# Reading a nanobody interface on a bacterial tyrosine phosphatase

The target is a protein-tyrosine-phosphatase from Cytophagia, or possibly one domain of it. Enzymes of this kind remove phosphate from tyrosine side chains.

Target sequence: MINVLFVCYGNICRSPVAEGVFRVLIDEAGLNEQIQADSAGTASFHIGQLPDRRTRENALEHGLTLSHRARRLIGEDLAQFDYFVAMDETNLEAIEKLNYRSTGLYTTDTIFLLREFDPDVSDQPNVPDPYYEGPEVFEEVYQICLRCCRQLLTYLVQQHNLNERKNARVNE

The binder is a nanobody, and it starts as: QVQLVETGGGLVQPGGSLRLSCTASGFISREYFYTWYRQAPGKQRELVAVISVKVGLTNYTDSVRGRFTISRDNTKNMVYLQMNSLKPEDTAVYYCNVWYSTSWGQGTQVTVSS

Here is the predicted structure of the unmutated complex.
Amino acid sequence: MINVLFVCYGNICRSPVAEGVFRVLIDEAGLNEQIQADSAGTASFHIGQLPDRRTRENALEHGLTLSHRARRLIGEDLAQFDYFVAMDETNLEAIEKLNYRSTGLYTTDTIFLLREFDPDVSDQPNVPDPYYEGPEVFEEVYQICLRCCRQLLTYLVQQHNLNERKNARVNE
Amino acid sequence: QVQLVETGGGLVQPGGSLRLSCTASGFISREYFYTWYRQAPGKQRELVAVISVKVGLTNYTDSVRGRFTISRDNTKNMVYLQMNSLKPEDTAVYYCNVWYSTSWGQGTQVTVSS
């Protein structure tokens, strides 16, 4: 089992979308028994909450129901997860510091920024935080997550020589 | 602190080719992306090409897509820009950079003129 952890600040607006989108893509590829996803936050303010209402509404417009409840990124995650995917530079730094405290190394072979997988990659490496923004930024977050998670799945299939089976019944 | 050195520029005729090289040295704690930029006289510096280091995905500004290719040699810490079918509009100083570095090299001049 390959375990993937998506990380943002509050675990309510960005990383739950990446997790949810990635779970759909895993299911569509028939890889549910080989890849698992979760998400976590670097802050404690929202622990136990569903994703932000605006995030949930935006995801539902795309047929995606988000049921993840916010939790904190913790040291035990480093032993449990194989891949860490940060939504932005600050989230990345938090993962790297946690890894350094645990191992004495900033080793980054399995620690990514989500937008390293962006086929529309540019010199803008962060997923924008939509918390204080309008609906257009929530949609932007969804679209970034979708296109990046497609490439992330392709990457994992290649890295681990996974056997894809198209799931003919993966609909909304 | 990262140090960037661009080479390979020159004068070429329209339709010609050049290969730019970028050497990055010094301390690079967050090597996630390499980029090529260019700056023509009187214009702002613009993004030309990007490569994600660990994933190897590439992207290009529309005006160079299909003509330019960014690549990286992981063993030598080298980044390249292969420029084919050059046009007068490609005349600029070309810079490479590593993501979020505020340090710039001197760049390399590319001049496309008949």

Residues are numbered sequentially along each chain, not by an antibody scheme. Every structure and binding outcome here is a computer prediction, with no assay behind it.

The site is an acidic surface with hydrophobic spots. Target helices supply Glu89, Leu92, Glu96, Glu116 and Phe117, a strand supplies Ile111 to Leu113, and a loop runs through Asp118 to Pro125. The nanobody's CDR1 lies between Glu96 and Pro125, CDR2 stretches from the strand to the loop, and CDR3 sits near Glu89. Framework residues Tyr37 and Leu47 also meet the loop.

Each variant is built on the current lead, meaning the best design so far, and compared with it.

## K54H

K54H is predicted to bind worse. In CDR2, Lys54 hydrogen-bonds to the target backbone at Thr108 and Ile111, lies against Asp109 and Phe112, and forms a salt bridge with Glu116. Histidine keeps Phe112 and hydrogen-bonds to Glu116, but both backbone bonds disappear, and the binder's Val55 and Leu57 lose contacts too. The shorter, mostly neutral ring probably cannot reach where lysine's amine does. The starting design remains the lead.

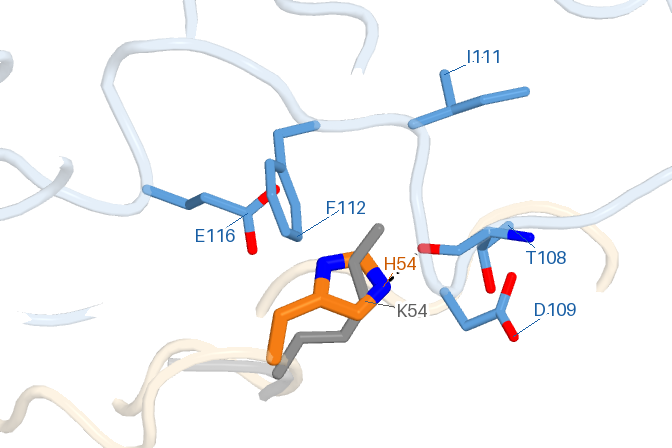
K54H beside target Thr108, Ile111, Phe112 and Glu116, with the old side chain gray, the new one orange and target residues blue. Here and below, any dashes link polar atoms that lie close in one sampled model; the text goes by what most predictions agree on, which may be fewer bonds.

## Y32Q/Y100S

Together, Y32Q and Y100S are expected to help. Tyr32 in CDR1 touches the target's Leu92 and Glu116 and hydrogen-bonds to Glu96, whereas glutamine keeps only Glu116. In CDR3, Tyr100 rests against Glu89, and serine makes no lasting contact.

Elsewhere on the binder, Arg30 gains target Leu92 and Leu57 gains Pro119, while Lys54 gives up its salt bridge. Removing two bulky rings may let the nanobody settle more comfortably, though neither substitution can be credited alone. Both are carried forward.

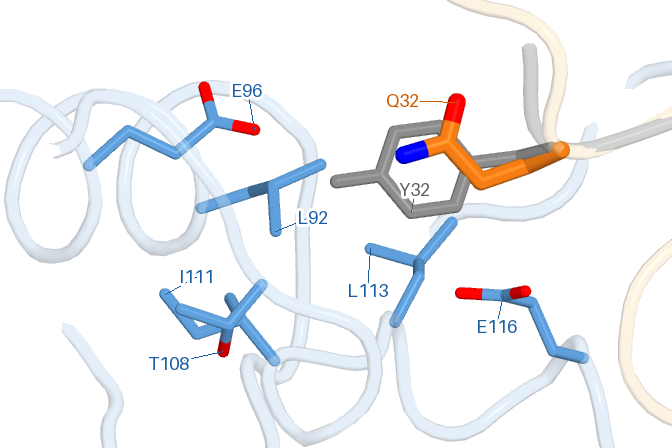
Y32Q near target Leu92, Glu96, Leu113 and Glu116.

## Q32T/K54W

Predicted binding is far worse with Q32T/K54W. In the lead, Gln32 touches the target's Glu116, while Lys54 bonds to the Ile111 backbone and lies along Phe112. The variant cannot be placed reliably on the target, so there are no new contacts to compare. Trading a flexible amine for a large indole is a plausible cause, but the shorter threonine could contribute. Neither is kept.

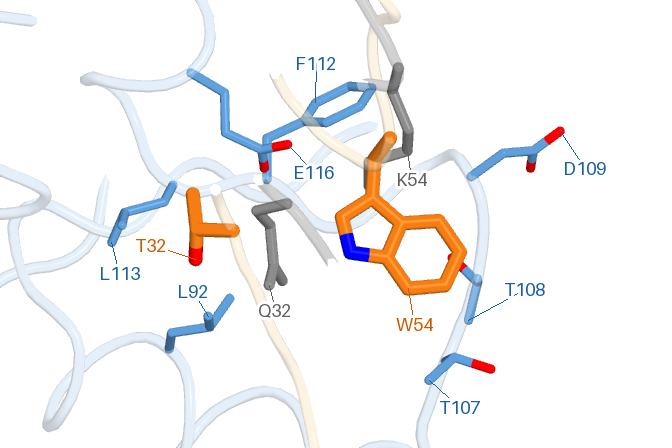
K54W and Q32T with target Leu92, Asp109, Phe112, Leu113 and Glu116.

## V55I

V55I is expected to hurt a great deal. Val55 in CDR2 nestles against the target's Phe112, Glu116 and Phe117. Isoleucine retains all three and adds Tyr155, but the binder's Phe33 comes away from Pro125 and Leu57 from Pro119. The contacts hardly account for so large a drop, though the extra carbon may nudge the nanobody out of position. Valine stays.

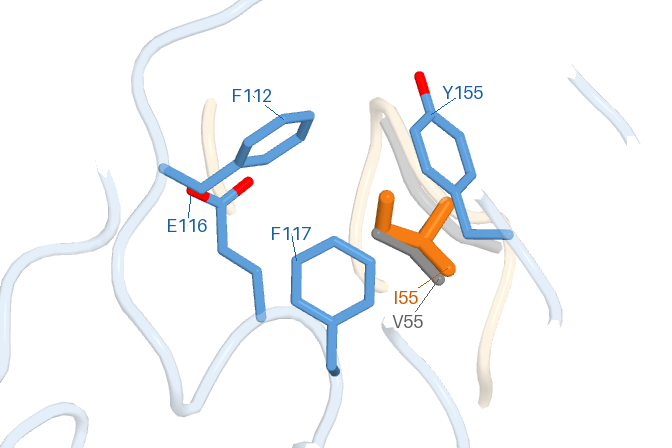
V55I among target Phe112, Glu116, Phe117 and Tyr155.

## W99T

With W99T, the nanobody is predicted to bind better. Trp99 in CDR3 spans the target's Glu89, Leu92, Leu113 and Pro125, and threonine only grazes Pro125. The rest of the binder adjusts: Gln32 reaches Leu113, Leu47 reaches Val121, and Phe33 loses Val121. Asn59 swaps its backbone bonds at Asp120 and Val121 for one at Pro119.

The indole may have been propping the surfaces apart, a reminder that a side chain with many contacts can still fit poorly. This variant becomes the current lead.

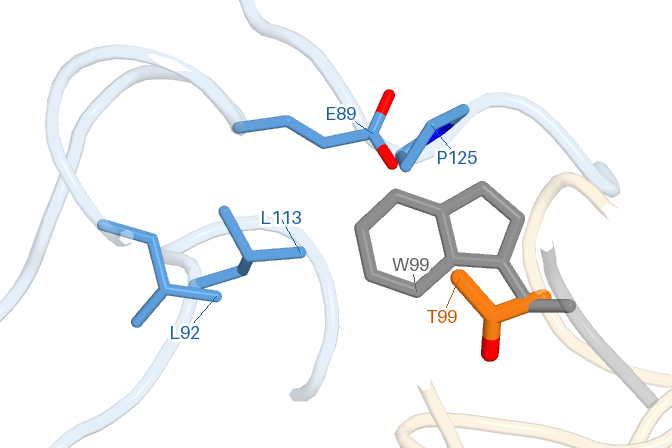
W99T facing target Glu89, Leu92, Leu113 and Pro125.

## F33I/N59D

The F33I/N59D variant is predicted to bind much worse. Phe33 in CDR1 leans on the target's Pro125, while isoleucine merely brushes Arg115. In CDR2, Asp59 keeps asparagine's contacts with Asp120 and Val121, but its backbone bond moves from Pro119 to Val121. Losing the ring and bringing a negative charge to an acidic loop could each be costly, and this pair cannot separate them. The lead is unchanged.

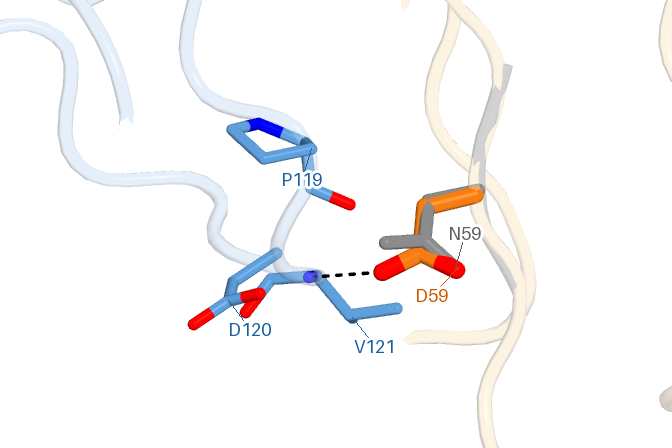
N59D against target Pro119, Asp120 and Val121.

## F33Y/S52D

Combining F33Y with S52D is expected to hurt severely. The lead has Phe33 against target Pro125, and Ser52 in CDR2 tucked against Glu116, hydrogen-bonded to its backbone. The variant yields no trustworthy bound arrangement. An aspartate so close to Glu116 would probably be repelled, and tyrosine's hydroxyl may also lack room. Both are dropped.

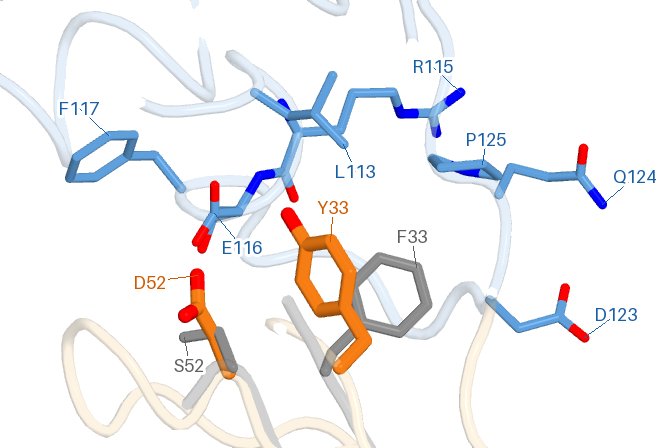
F33Y/S52D laid onto the earlier design's pose, near target Arg115, Glu116, Phe117 and Pro125.

## R30M/L57F

R30M/L57F is also predicted to bind far worse. In this lead, Arg30 in CDR1 forms salt bridges with the target's Glu89 and Glu96 and bonds to the Glu89 backbone. Methionine touches Glu89, Leu92 and Glu93 but makes none of those bonds.

In CDR2, phenylalanine keeps Leu57's contacts with Phe117 and Asp118 and adds Pro119, Val121 and Gln151. Meanwhile, the binder's Tyr37 and Leu47 lose contacts with the target loop. The missing charge, a shift caused by the larger ring, or both may be responsible. The lead stands.

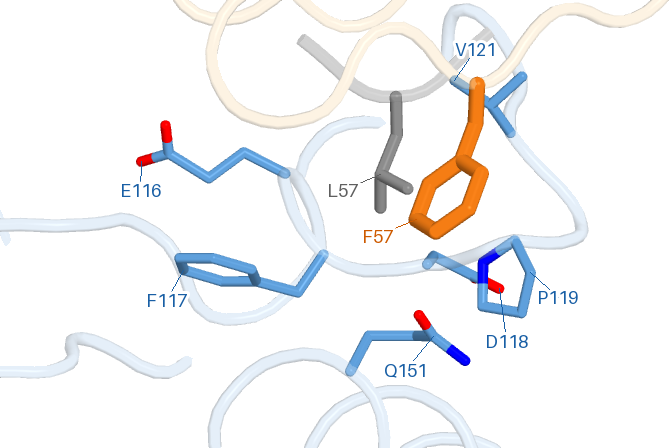
L57F beside target Phe117, Asp118, Pro119, Val121 and Gln151.

## N59R

N59R is expected to help. Asn59 bonds to the target backbone at Pro119 and touches Asp120 and Val121. Arginine bonds to the Asp118 backbone instead and runs along Pro119, Asp120 and Val121. The binder's Thr61 picks up Val121 as Val50 lets it go.

A long, positive side chain seems well matched to this acidic loop, even though no salt bridge appears. Arg59 joins the current lead.

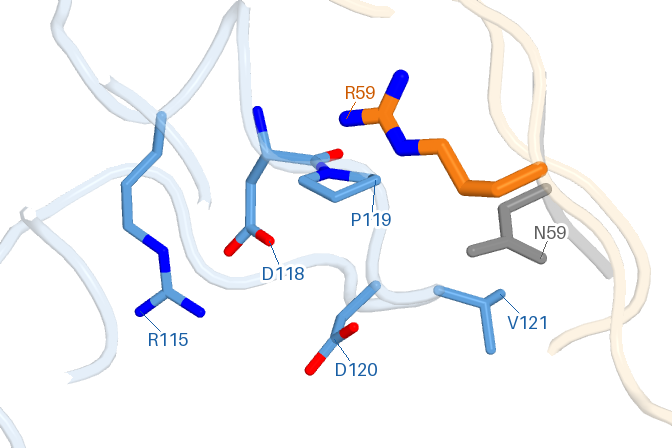
N59R along the target loop from Asp118 to Val121.

## T99S

T99S leaves predicted binding about the same. Thr99 now only skims the target's Glu89, and serine has no persistent partner. This fits the idea that position 99 mainly needs to stay out of the way. The lead keeps threonine.

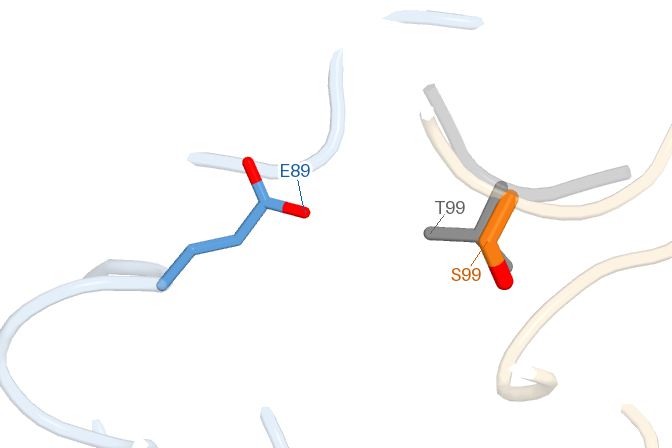
T99S near target Glu89.

## Q32N/R59I

The pair Q32N/R59I is predicted to bind worse. Asn32 preserves glutamine's contacts with target Leu113 and Glu116 and adds a hydrogen bond to Glu116. Ile59 still touches Pro119 and Val121, but loses Asp120 and the bond to the Asp118 backbone, and the binder's Thr61 leaves Val121. The losses point toward position 59, although the two effects are not isolated. Neither substitution is retained.

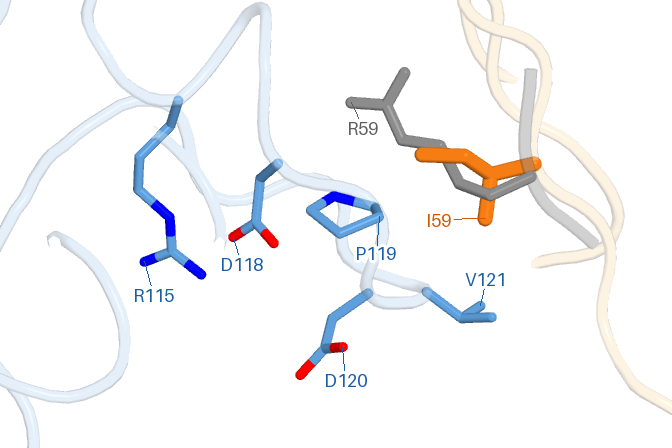
R59I with target Asp118, Pro119, Asp120 and Val121.

## R59H

On its own, R59H is expected to hurt badly. Histidine keeps arginine's bond to the target's Asp118 backbone and adds another at Pro119, yet it loses Asp120, and the binder's Thr61 again leaves Val121. Hydrogen bonding alone therefore seems insufficient here. Arginine's reach and charge may matter, but the contacts do not explain the size of the drop. Arg59 remains.

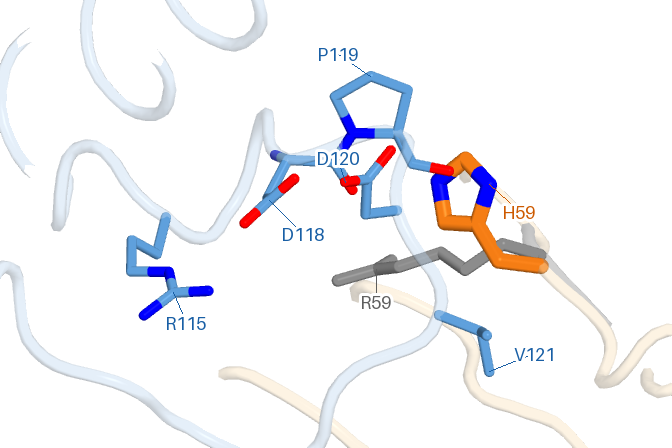
R59H with target Asp118, Pro119, Asp120 and Val121.

## F33A

Predicted binding falls steeply with F33A. In the current lead, Phe33 rests against the target's Arg115, Glu116 and Pro125, and alanine holds none of them.

The change spreads through CDR1. Gln32 loses Leu113 and Glu116, Arg30 trades its Glu96 salt bridge for one with Asp109, and the binder's Glu31 drifts close to the like-charged Glu96. The ring appears to position the whole CDR, and it is kept.

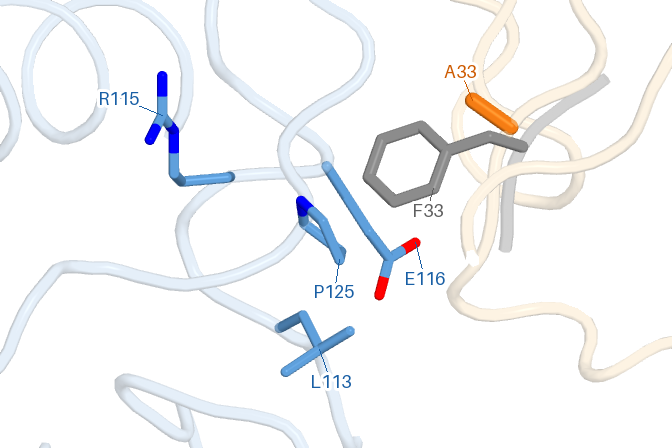
F33A near target Leu113, Arg115, Glu116 and Pro125.

## S52N

S52N is predicted to bind much worse. Ser52 sits directly against the target's Glu116 and bonds to its backbone, and with asparagine no dependable complex emerges. Since asparagine is neutral and can also hydrogen-bond, the likely problem is size or geometry. The lead keeps serine.

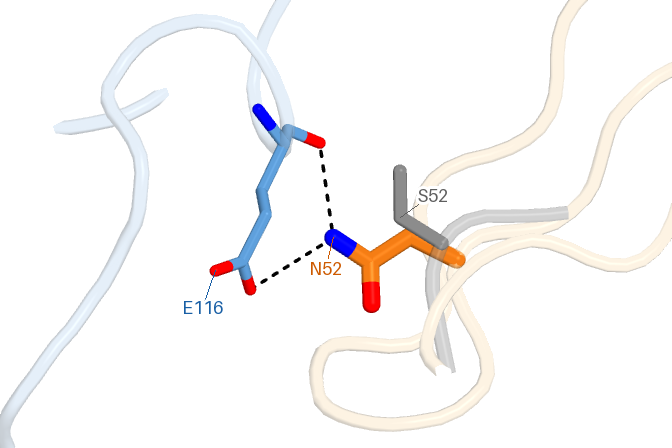
S52N next to target Glu116.

## F33W/S52I

F33W/S52I is expected to hurt substantially. Trp33 keeps the target's Glu116 and Pro125 but exchanges Arg115 for Leu113. Ile52 still touches Glu116, without serine's backbone bond. The binder's Val55 also loses Glu116, and Leu57 loses Phe117. Two larger side chains may crowd this area, with the share of each unknown. Neither goes forward.

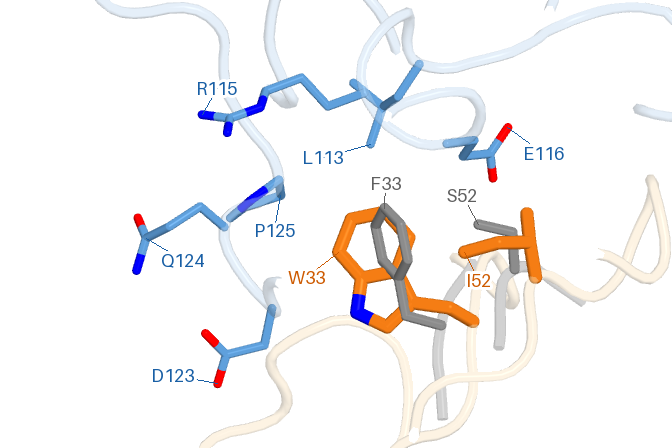
F33W/S52I around target Leu113, Arg115, Glu116 and Pro125.

## L57V

The L57V variant is predicted to bind far worse. Leu57 sits against the target's Phe117, whereas valine makes only glancing contact from Glu116 to Pro119. The binder's Val55 gains Tyr155, and Ser100 loses a hydrogen bond it makes to Glu89 in the current lead. Valine is probably too short to meet Phe117 properly, so leucine stays.

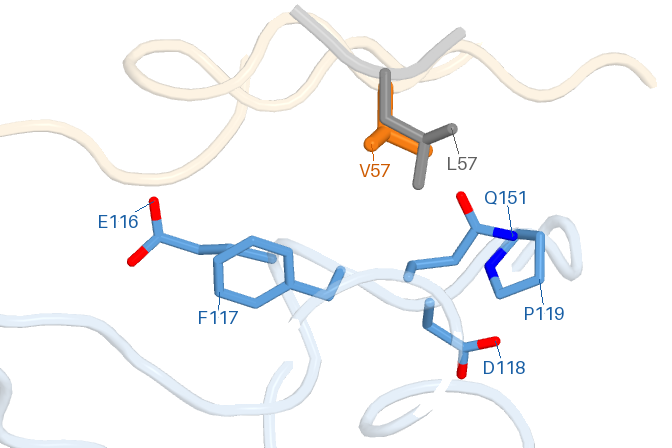
L57V near target Glu116, Phe117, Asp118 and Pro119.

## R30Q/V50I

For R30Q/V50I, predicted binding is much worse. Arg30 lies over the target's Leu92 and pairs with Glu96, while Val50 in CDR2 lightly touches Val121 and Ser122. The variant's position on the target is too uncertain to read. Glutamine cannot form the salt bridge, and isoleucine adds bulk near the loop, so either could be at fault. The lead holds.

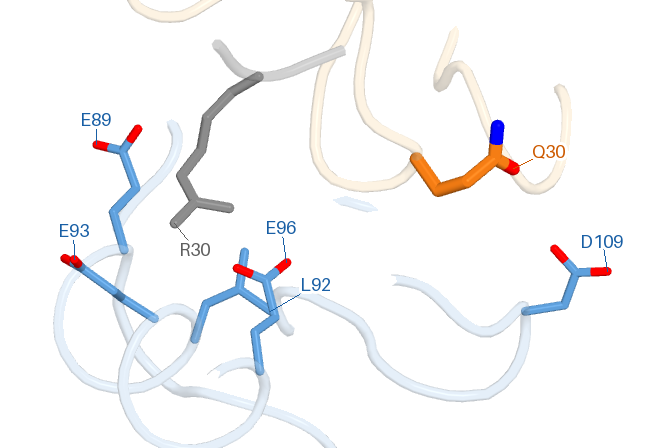
R30Q laid onto the earlier design's pose, near target Glu89, Leu92, Glu93 and Glu96.

## The final design

The best design carries Y32Q/N59R/W99T/Y100S. It is predicted to bind far better than the starting nanobody, with a confidently modelled interface.

Final sequence: QVQLVETGGGLVQPGGSLRLSCTASGFISREQFYTWYRQAPGKQRELVAVISVKVGLTRYTDSVRGRFTISRDNTKNMVYLQMNSLKPEDTAVYYCNVTSSTSWGQGTQVTVSS

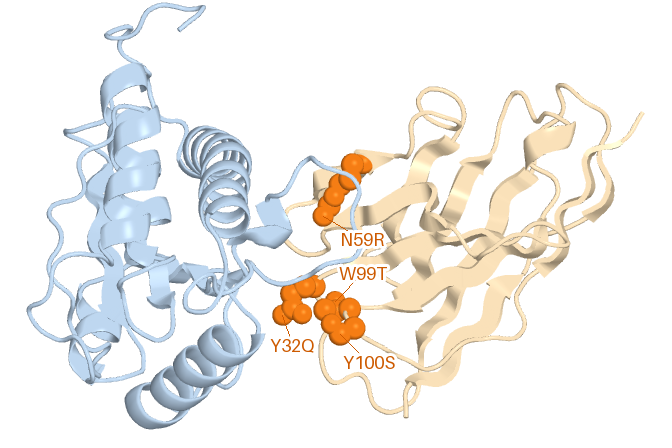
The whole final complex, with the target pale blue, the binder pale orange and side chains that differ from the start as orange spheres.

## What this target wants from a binder

The predictions favor a close fit around the target's Glu116 and Phe117. On the binder, that means phenylalanine at 33 against Arg115, Glu116 and Pro125, a small serine at 52 bonded to the Glu116 backbone, valine at 55 beside Phe112, and leucine at 57 against Phe117. Even modest size changes at 52, 55 and 57 are expected to hurt greatly.

Around this core, the predictions favor long, positive side chains. Lys54 reaches the target's Ile111 backbone, and Arg59 follows the loop from Asp118 to Val121, with the binder's Tyr37, Leu47 and Thr61 also contacting that loop. Arg30, paired with target Glu96, looks worth keeping, though it was only ever changed alongside another residue.

At binder position 99, a small threonine or serine is favored over tryptophan. Glutamine at 32 and serine at 100 are favored as a pair over the original tyrosines.

The modelled results argue against stripping the ring from position 33 or putting histidine at 54 or 59. More tentatively, they discourage new acidic side chains facing this already acidic surface. Extra contacts alone are a poor reason to add bulk.